# Refining a minibinder against acyl-CoA thioester hydrolase

Target, acyl-CoA thioester hydrolase: MKNIDSSFRVRYAETDQMGVVHHANYPVYLESARITWLDNLGISYKKLEQDGVMLPVYDLQLTYVKPAFFDDIITVKVSLREAPGVKIIFDYKLYNQHDELLTKAATTLIFVDAKTRKPIRCPKPIFDIIMG

Starting binder, 90 residues: GEVEFVEDKNGNLYIKSEKQLERLLKALEETQEEYDFTPEELEEILKFYGIEVTEDNEIVVDASGPGPELLQILLEDYEEKEKKRKKKKR

Predicted starting complex, target first:
């Protein structure tokens, strides 16, 4: 199982007047972390799309445990739940700079041929990289 | 052609004509063969789109999901391929 982390600092624009990160920002944090996870394996989202593979999100689940605040350093820990097939499932845990758990999440993405819009299985080259 | 549906009391969509139903079942079979999906993979895919093929070979679709669009895509693809096969037999 591959665990690839990414970190970022909370920006002022992401927070309310109390400095608390608005819940609507978390899907963006998950997306960035998932893209980084794939990039570290050599799988560019841009190249996937150029090669005719789309990965739409089917399902997103979030559980908010503790708030995040302006200027926090958030570490997103991403893991693969199972071998990809017709879907790929990522699990996420978000921590602040004090190693406190802030949020748990999961995304299910499905593989789609970008030209035909028909469902496909995870392409073998991608499967081999993810599982190698 | 355009896929036509009828809706039951519970909000499930069914294929209006027996002829379209037969063609859609063939379109699903061709898609399965084209991509070499196992039966389990095909069933899981259809579930993502809110589509079920019953034991009686009915196609049941959740009206609120993306299933109608997928069925339209698959039917159009099947019909285009059928036209090409007929041209080769001239």
């Amino acid at each position: 199982m591959k665990n690839i982390d990414s970190s970022f600092r909370v920006r002022y624009a992401e927070t309310d007047q109390m400095g608390v990160v608005h819940h609507a920002n978390y899907p963006v944090y998950l997306e960035s972390a998932r893209i980084t996870w794939l990039d570290n394996l050599g799988i560019s989202y841009k190249k996937l799309e150029q090669d005719g593979v789309m990965l739409p999100v089917y399902d997103l689940q979030l559980t908010y445990v503790k708030p995040a605040f302006f200027d926090d350093i958030i570490t997103v820990k991403v893991s693969l739940r199972e071998a990809p097939g017709v879907k790929i499932i990522f699990d996420y845990k978000l921590y602040n700079q004090h190693d406190e758990l802030l949020t748990k999440a999961a995304t299910t993405l499905i593989f789609v041929d970008a030209k035909t819009r028909k469902p496909i299985r995870c392409p073998k080259p991608i499967f081999d990289i993810i599982m190698g | 052609g355009e896929v036509e549906f009828v809706e039951d009391k519970n909000g499930n969509l069914y294929i209006k004509s027996e002829k379209q139903l037969e063609r859609l079942l063939k379109a699903l079979e061709e898609t399965q063969e084209e991509y070499d999906f196992t039966p389990e993979e095909l069933e899981e895919i259809l579930k993502f789109y809110g589509i079920e093929v019953t034991e009686d070979n009915e196609i049941v679709v959740d009206a609120s999901g993306p299933g109608p669009e997928l069925l339209q895509i698959l039917l159009e693809d099947y019909e285009e391929k059928e036209k090409k096969r007929k041209k080769k037999k001239r």

The target site has two parts. Tyr58, Lys87 and Ile110 lie in strands and, with the loop residue Val86, meet the binder's second helix. A positively charged loop, Arg117 through Arg121, meets all three binder helices.

Every structure and change in binding here is a computational prediction, not a measurement. Each step mutates the current lead, the best binder so far, and is judged against it.

## Step 1

Mutating serine 64 to proline puts the binder far behind in the prediction. This loop serine has no stable contact with the target, yet the variant cannot be placed reliably. Proline may distort the loop by restricting its backbone, but the contacts offer no explanation.

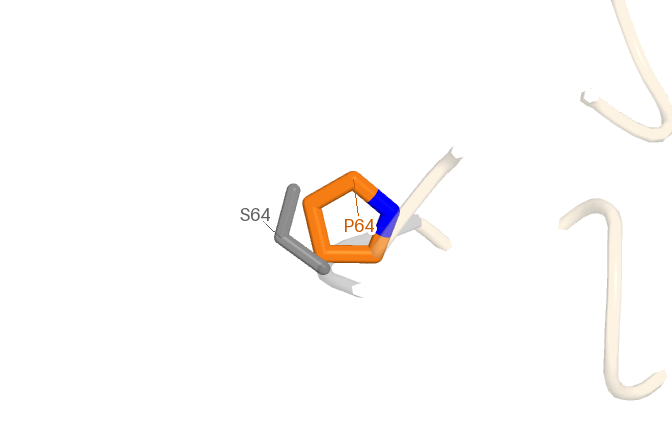
Serine 64 to proline, overlaid on the earlier pose, with the old side chain gray and the new orange; target residues, blue in close-ups, are too distant to appear. Dashes in these pictures mark polar contacts in a single prediction; a bond that most other predictions lack is treated as absent in the text.

## Step 2

With phenylalanine 48 to tryptophan, in helix 2, predicted affinity decreases. Both rings rest against target Tyr58, Lys87 and Ile110, and tryptophan also reaches Val86. The extra contact does not pay, perhaps because the larger ring fits awkwardly.

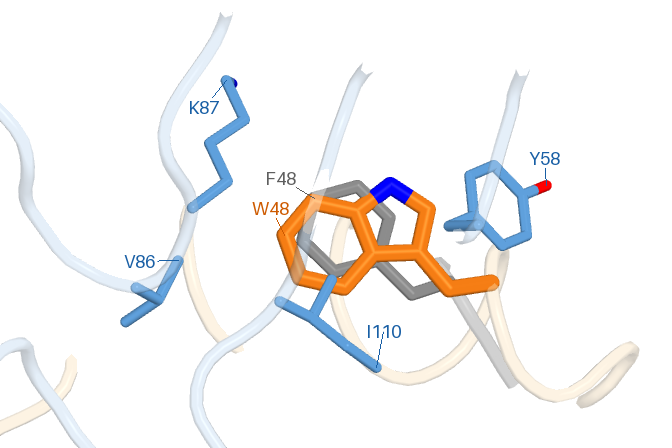
Phenylalanine 48 to tryptophan, with target Tyr58, Val86, Lys87 and Ile110.

## Step 3

Changing phenylalanine 48 to methionine increases predicted affinity, giving a new lead. Methionine keeps the same target partners and adds a backbone hydrogen bond to Tyr58. Elsewhere, binder Thr31 gains a hydrogen bond to target Lys118, and binder Tyr35 to target Asp113 and Thr116, although binder Glu69 loses its salt bridge to target Arg117. A flexible hydrophobic chain may let the whole interface settle better.

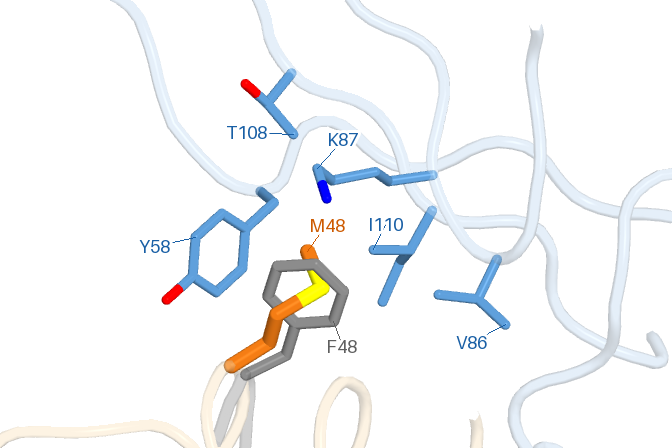
Phenylalanine 48 to methionine, with target Tyr58, Lys87 and Ile110.

## Step 4

Aspartate 36 to asparagine and tyrosine 49 to lysine together are far inferior by the score. In the lead, the loop residue Asp36 makes a backbone hydrogen bond to target Arg121, while Tyr49 in helix 2 covers target Pro119. The variant's placement is uncertain. Both mutations shift the charge toward positive near a basic loop, and either could be responsible.

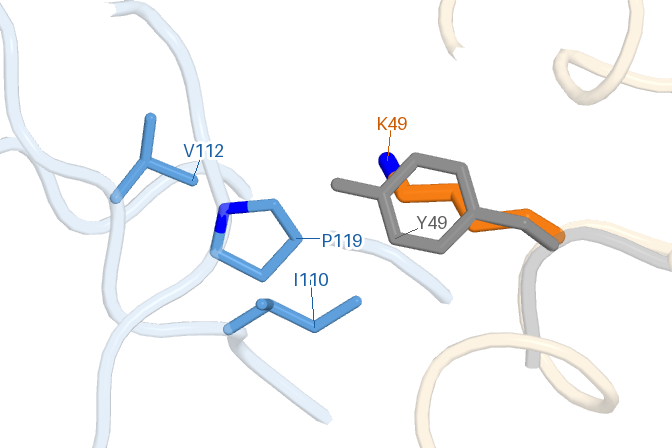
Tyrosine 49 to lysine, with target Ile110, Val112 and Pro119.

## Step 5

Combining tyrosine 35 to glutamate with methionine 48 to histidine sharply decreases predicted affinity. In helix 1, glutamate keeps tyrosine's contact with target Ile120 but loses Lys118 and the hydrogen bonds to Asp113 and Thr116. The more polar histidine only grazes target Lys87 and Thr108. Both parts of the interface thin out, so the blame cannot be divided.

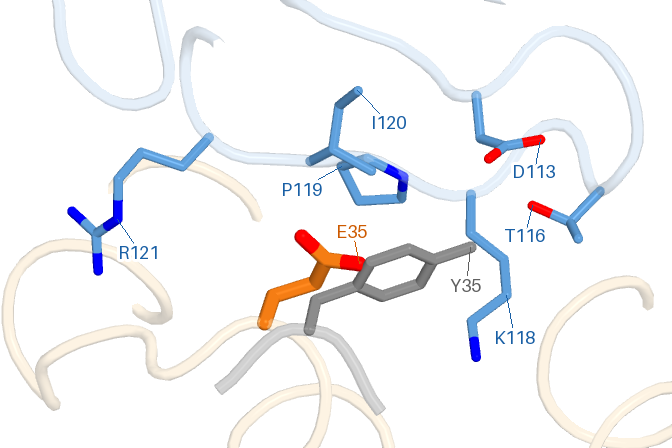
Tyrosine 35 to glutamate, with target Asp113, Thr116, Lys118 and Ile120.

## Step 6

Leucine 74 to phenylalanine, in helix 3, leaves predicted affinity about level. Either side chain lies against target Lys118, and binder Leu70 picks up a contact with target Pro119. The position seems to tolerate both hydrophobic shapes. The lead keeps leucine.

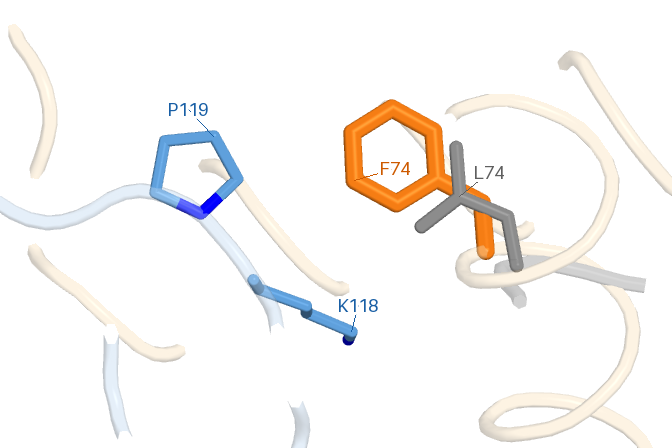
Leucine 74 to phenylalanine, with target Lys118 and Pro119.

## Step 7

The prediction puts glutamate 41 to lysine far behind. This helix 2 glutamate touches target Val86 and forms a salt bridge with Arg121; with lysine, no dependable binding arrangement emerges. Reversing the charge probably turns attraction into repulsion.

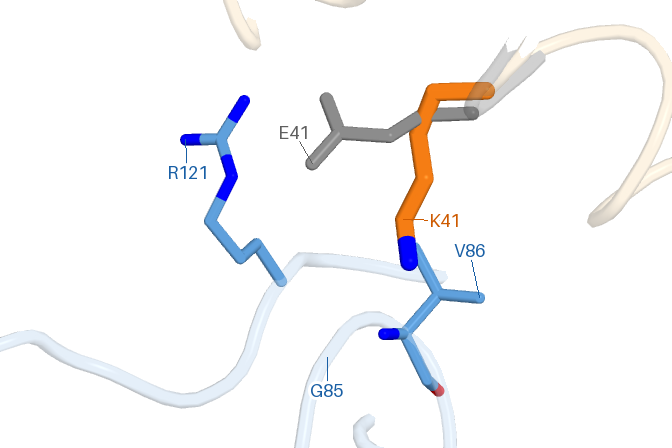
Glutamate 41 to lysine, overlaid on the earlier pose, with target Val86 and Arg121.

## Step 8

Predicted affinity decreases steeply with glutamate 44 to serine, also in helix 2. Glutamate leans on target Val86 and pairs with the charge of Lys87. Serine, short and neutral, holds neither, and binder Glu41 also loses touch with Val86. Both length and charge probably matter here.

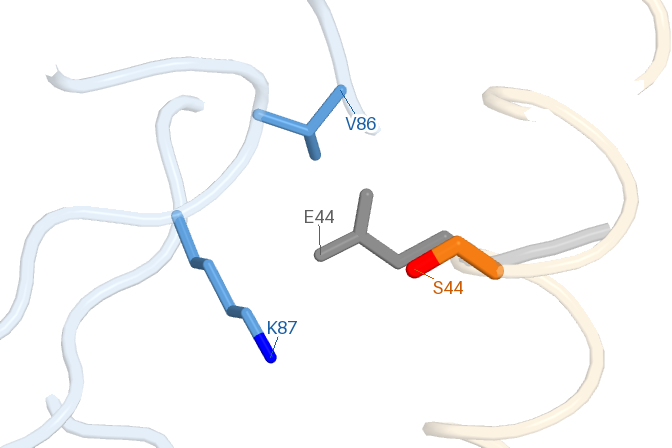
Glutamate 44 to serine, with target Val86 and Lys87.

## Step 9

Threonine 31 to valine, in helix 1, is much inferior by the score. Valine is similar in size and still touches target Lys118, but it lacks the hydroxyl that hydrogen-bonds to that lysine. Losing this bond with nothing to replace it is the likely cost.

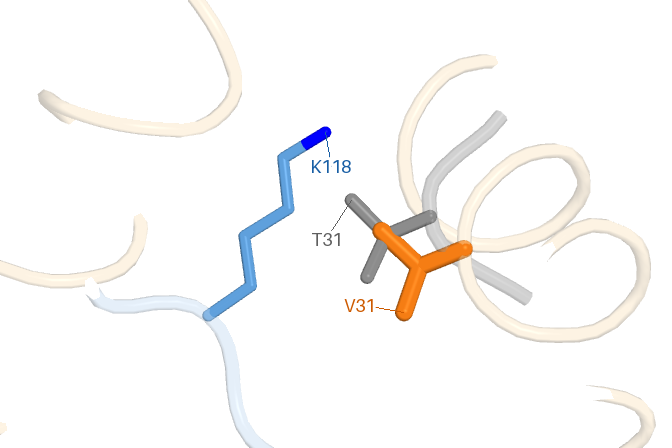
Threonine 31 to valine, with target Lys118.

## Step 10

For isoleucine 73 to valine, in helix 3, the prediction is essentially a tie. Valine still sits against target Arg117, so isoleucine's extra carbon appears dispensable. The lead is unchanged.

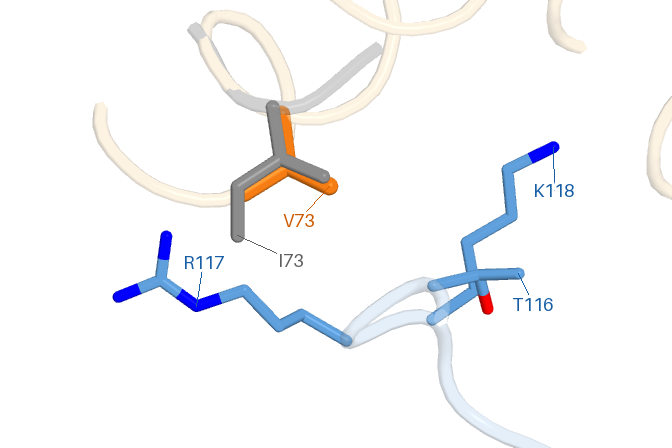
Isoleucine 73 to valine, with target Thr116, Arg117 and Lys118.

## Step 11

Mutating isoleucine 73 to glutamine greatly decreases predicted affinity. Glutamine only brushes target Thr116 and Arg117, and binder Thr31 loses its hydrogen bond to target Lys118. Given the valine result, this position seems to need a hydrophobic side chain, plausibly to cover the arginine's hydrocarbon stem.

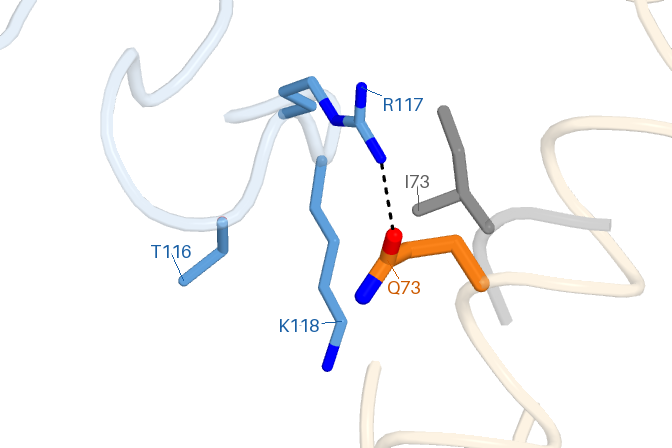
Isoleucine 73 to glutamine, with target Thr116, Arg117 and Lys118.

## Step 12

The pair threonine 38 to isoleucine and isoleucine 45 to leucine comes out far behind in the prediction. Loop position 38 gives up a faint contact with target Arg121, while Leu45 in helix 2 retains target Val86 and Pro119. Binder Tyr35 loses its hydrogen bond to target Thr116, though helix 3 gains some packing. These modest shifts neither explain so large a drop nor single out one mutation.

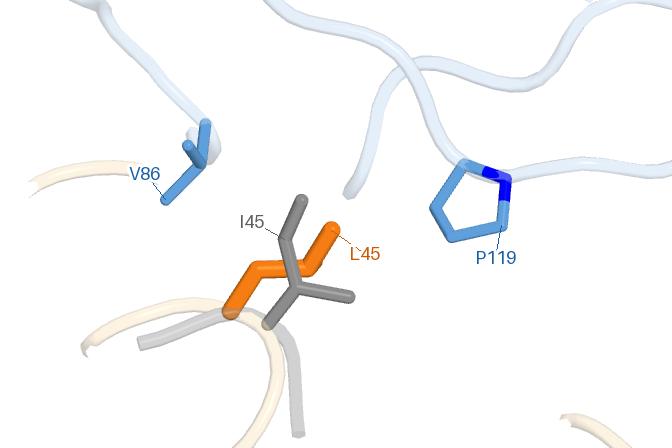
Isoleucine 45 to leucine, with target Val86 and Pro119.

## Step 13

With threonine 31 to tryptophan, predicted affinity holds roughly steady. The hydrogen bond to target Lys118 disappears, but the ring lies against Lys118 and Pro119 and hydrogen-bonds to the Pro119 backbone. Unlike valine, tryptophan seems to replace what it removes. The lead keeps threonine.

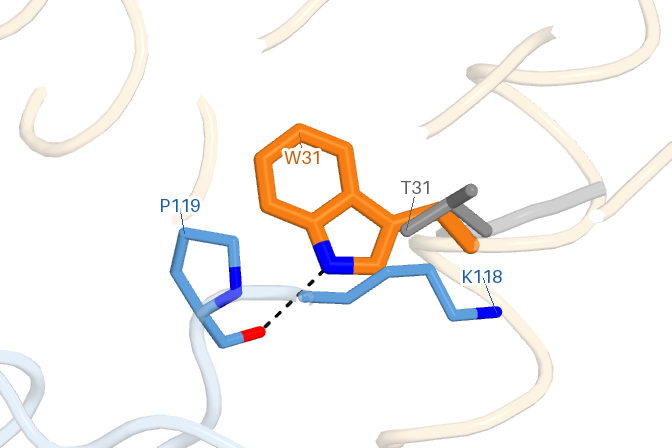
Threonine 31 to tryptophan, with target Lys118 and Pro119.

## Step 14

Threonine 31 to tyrosine is superior by the score and becomes the current lead. Tyrosine rests against target Lys118 and hydrogen-bonds to the Pro119 backbone. Binder Leu70 also reaches Pro119, while binder Tyr35 loses its bond to target Asp113. Tryptophan makes similar contacts, so tyrosine's advantage may lie in the fit of its slimmer ring.

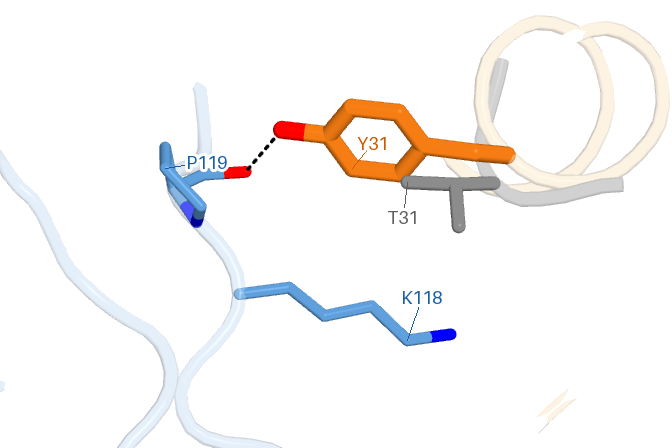
Threonine 31 to tyrosine, with target Lys118 and Pro119.

## Step 15

Together, phenylalanine 37 to leucine and aspartate 77 to glutamine come out ahead in the prediction, and both are carried forward. Loop position 37 leaves target Ile120 and merely skims Arg121. In helix 3, Gln77 trades a salt bridge with target Lys118 for hydrogen bonds to Lys118 and the Thr116 backbone. Binder Tyr35 regains its bond to target Asp113. The richer hydrogen-bond network may explain the gain, but neither mutation is tested alone.

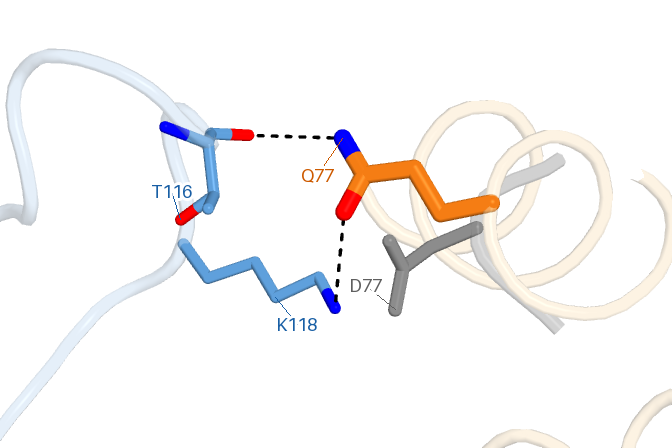
Aspartate 77 to glutamine, with target Thr116 and Lys118.

## Step 16

Introducing glutamate 41 to leucine with isoleucine 73 to leucine decreases predicted affinity substantially. Leu73 stays against target Arg117. Leu41 touches target Arg121 but cannot form the salt bridge, and neither it nor binder Glu44 now contacts target Val86. Step 7 makes position 41 the likelier cause, though Leu73 may contribute.

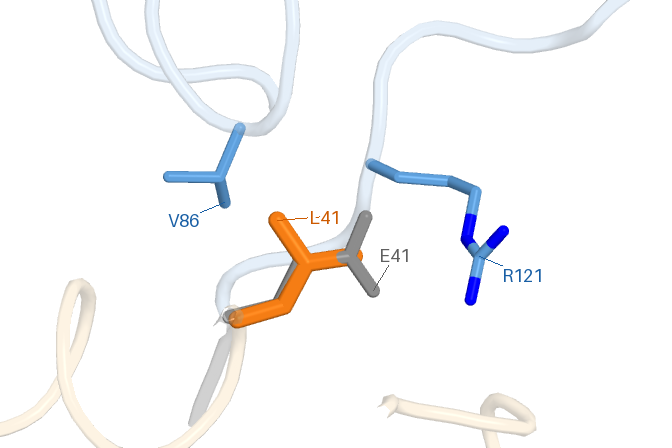
Glutamate 41 to leucine, with target Val86 and Arg121.

## Step 17

Glutamate 41 to histidine plus isoleucine 45 to phenylalanine falls far behind in the prediction. The model cannot settle on a placement for this variant. Histidine removes the negative charge facing target Arg121, and phenylalanine may crowd target Val86 and Pro119, where isoleucine fits. Either could be disruptive.

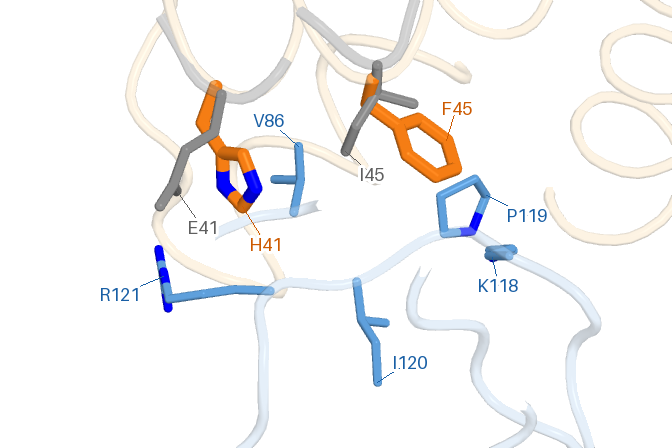
Glutamate 41 to histidine and isoleucine 45 to phenylalanine, overlaid on the earlier pose, with target Val86, Pro119 and Arg121.

## Step 18

Tyrosine 35 to alanine, paired with leucine 74 to phenylalanine, is inferior by the score. Alanine gives up target Asp113, Thr116, Lys118 and Ile120, making only slight contact with Arg121. Phe74 stays on target Lys118, but binder Glu34 loses its salt bridge there, while binder Glu76 gains one with target Arg117. Since Phe74 alone is neutral in an earlier lead, the missing tyrosine is the probable cause.

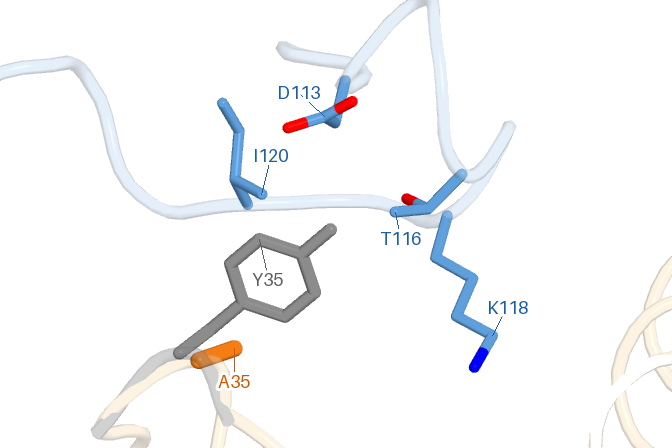
Tyrosine 35 to alanine, with target Asp113, Thr116, Lys118 and Ile120.

## What this target wants

The best design is the lead from step 15, carrying Tyr31, Leu37, Met48 and Gln77. It is far superior to the start by the score, and its interface is predicted with confidence.

Final binder: GEVEFVEDKNGNLYIKSEKQLERLLKALEEYQEEYDLTPEELEEILKMYGIEVTEDNEIVVDASGPGPELLQILLEQYEEKEKKRKKKKR

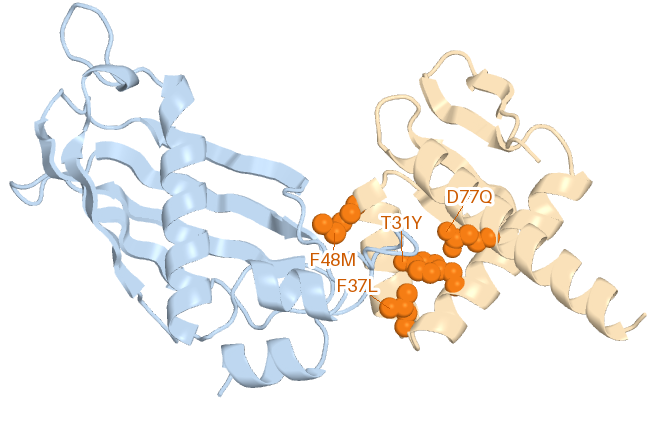
The final complex, with the target pale blue, the binder pale orange and the mutated side chains as orange spheres.

Along the target's basic loop, the predictions favor side chains that combine packing with hydrogen bonding. Binder Tyr31 reaches the target's Pro119 backbone, and binder Tyr35 its Asp113 and Thr116. Both flank target Lys118, as does binder Gln77, whose benefit is seen only together with Leu37. Hydrophobic residues suit binder positions 73 and 74, against target Arg117 and Lys118.

In helix 2, the predictions favor glutamates at 41 and 44, facing target Arg121 and Lys87, and flexible methionine at 48, against target Tyr58, Lys87 and Ile110. Binder Ile45 and Tyr49 cover target Pro119 and are best kept, though they are changed only alongside other mutations.

The predictions argue against removing either glutamate, losing Tyr35, enlarging position 48 to tryptophan, and placing valine at 31, glutamine at 73 or proline at 64.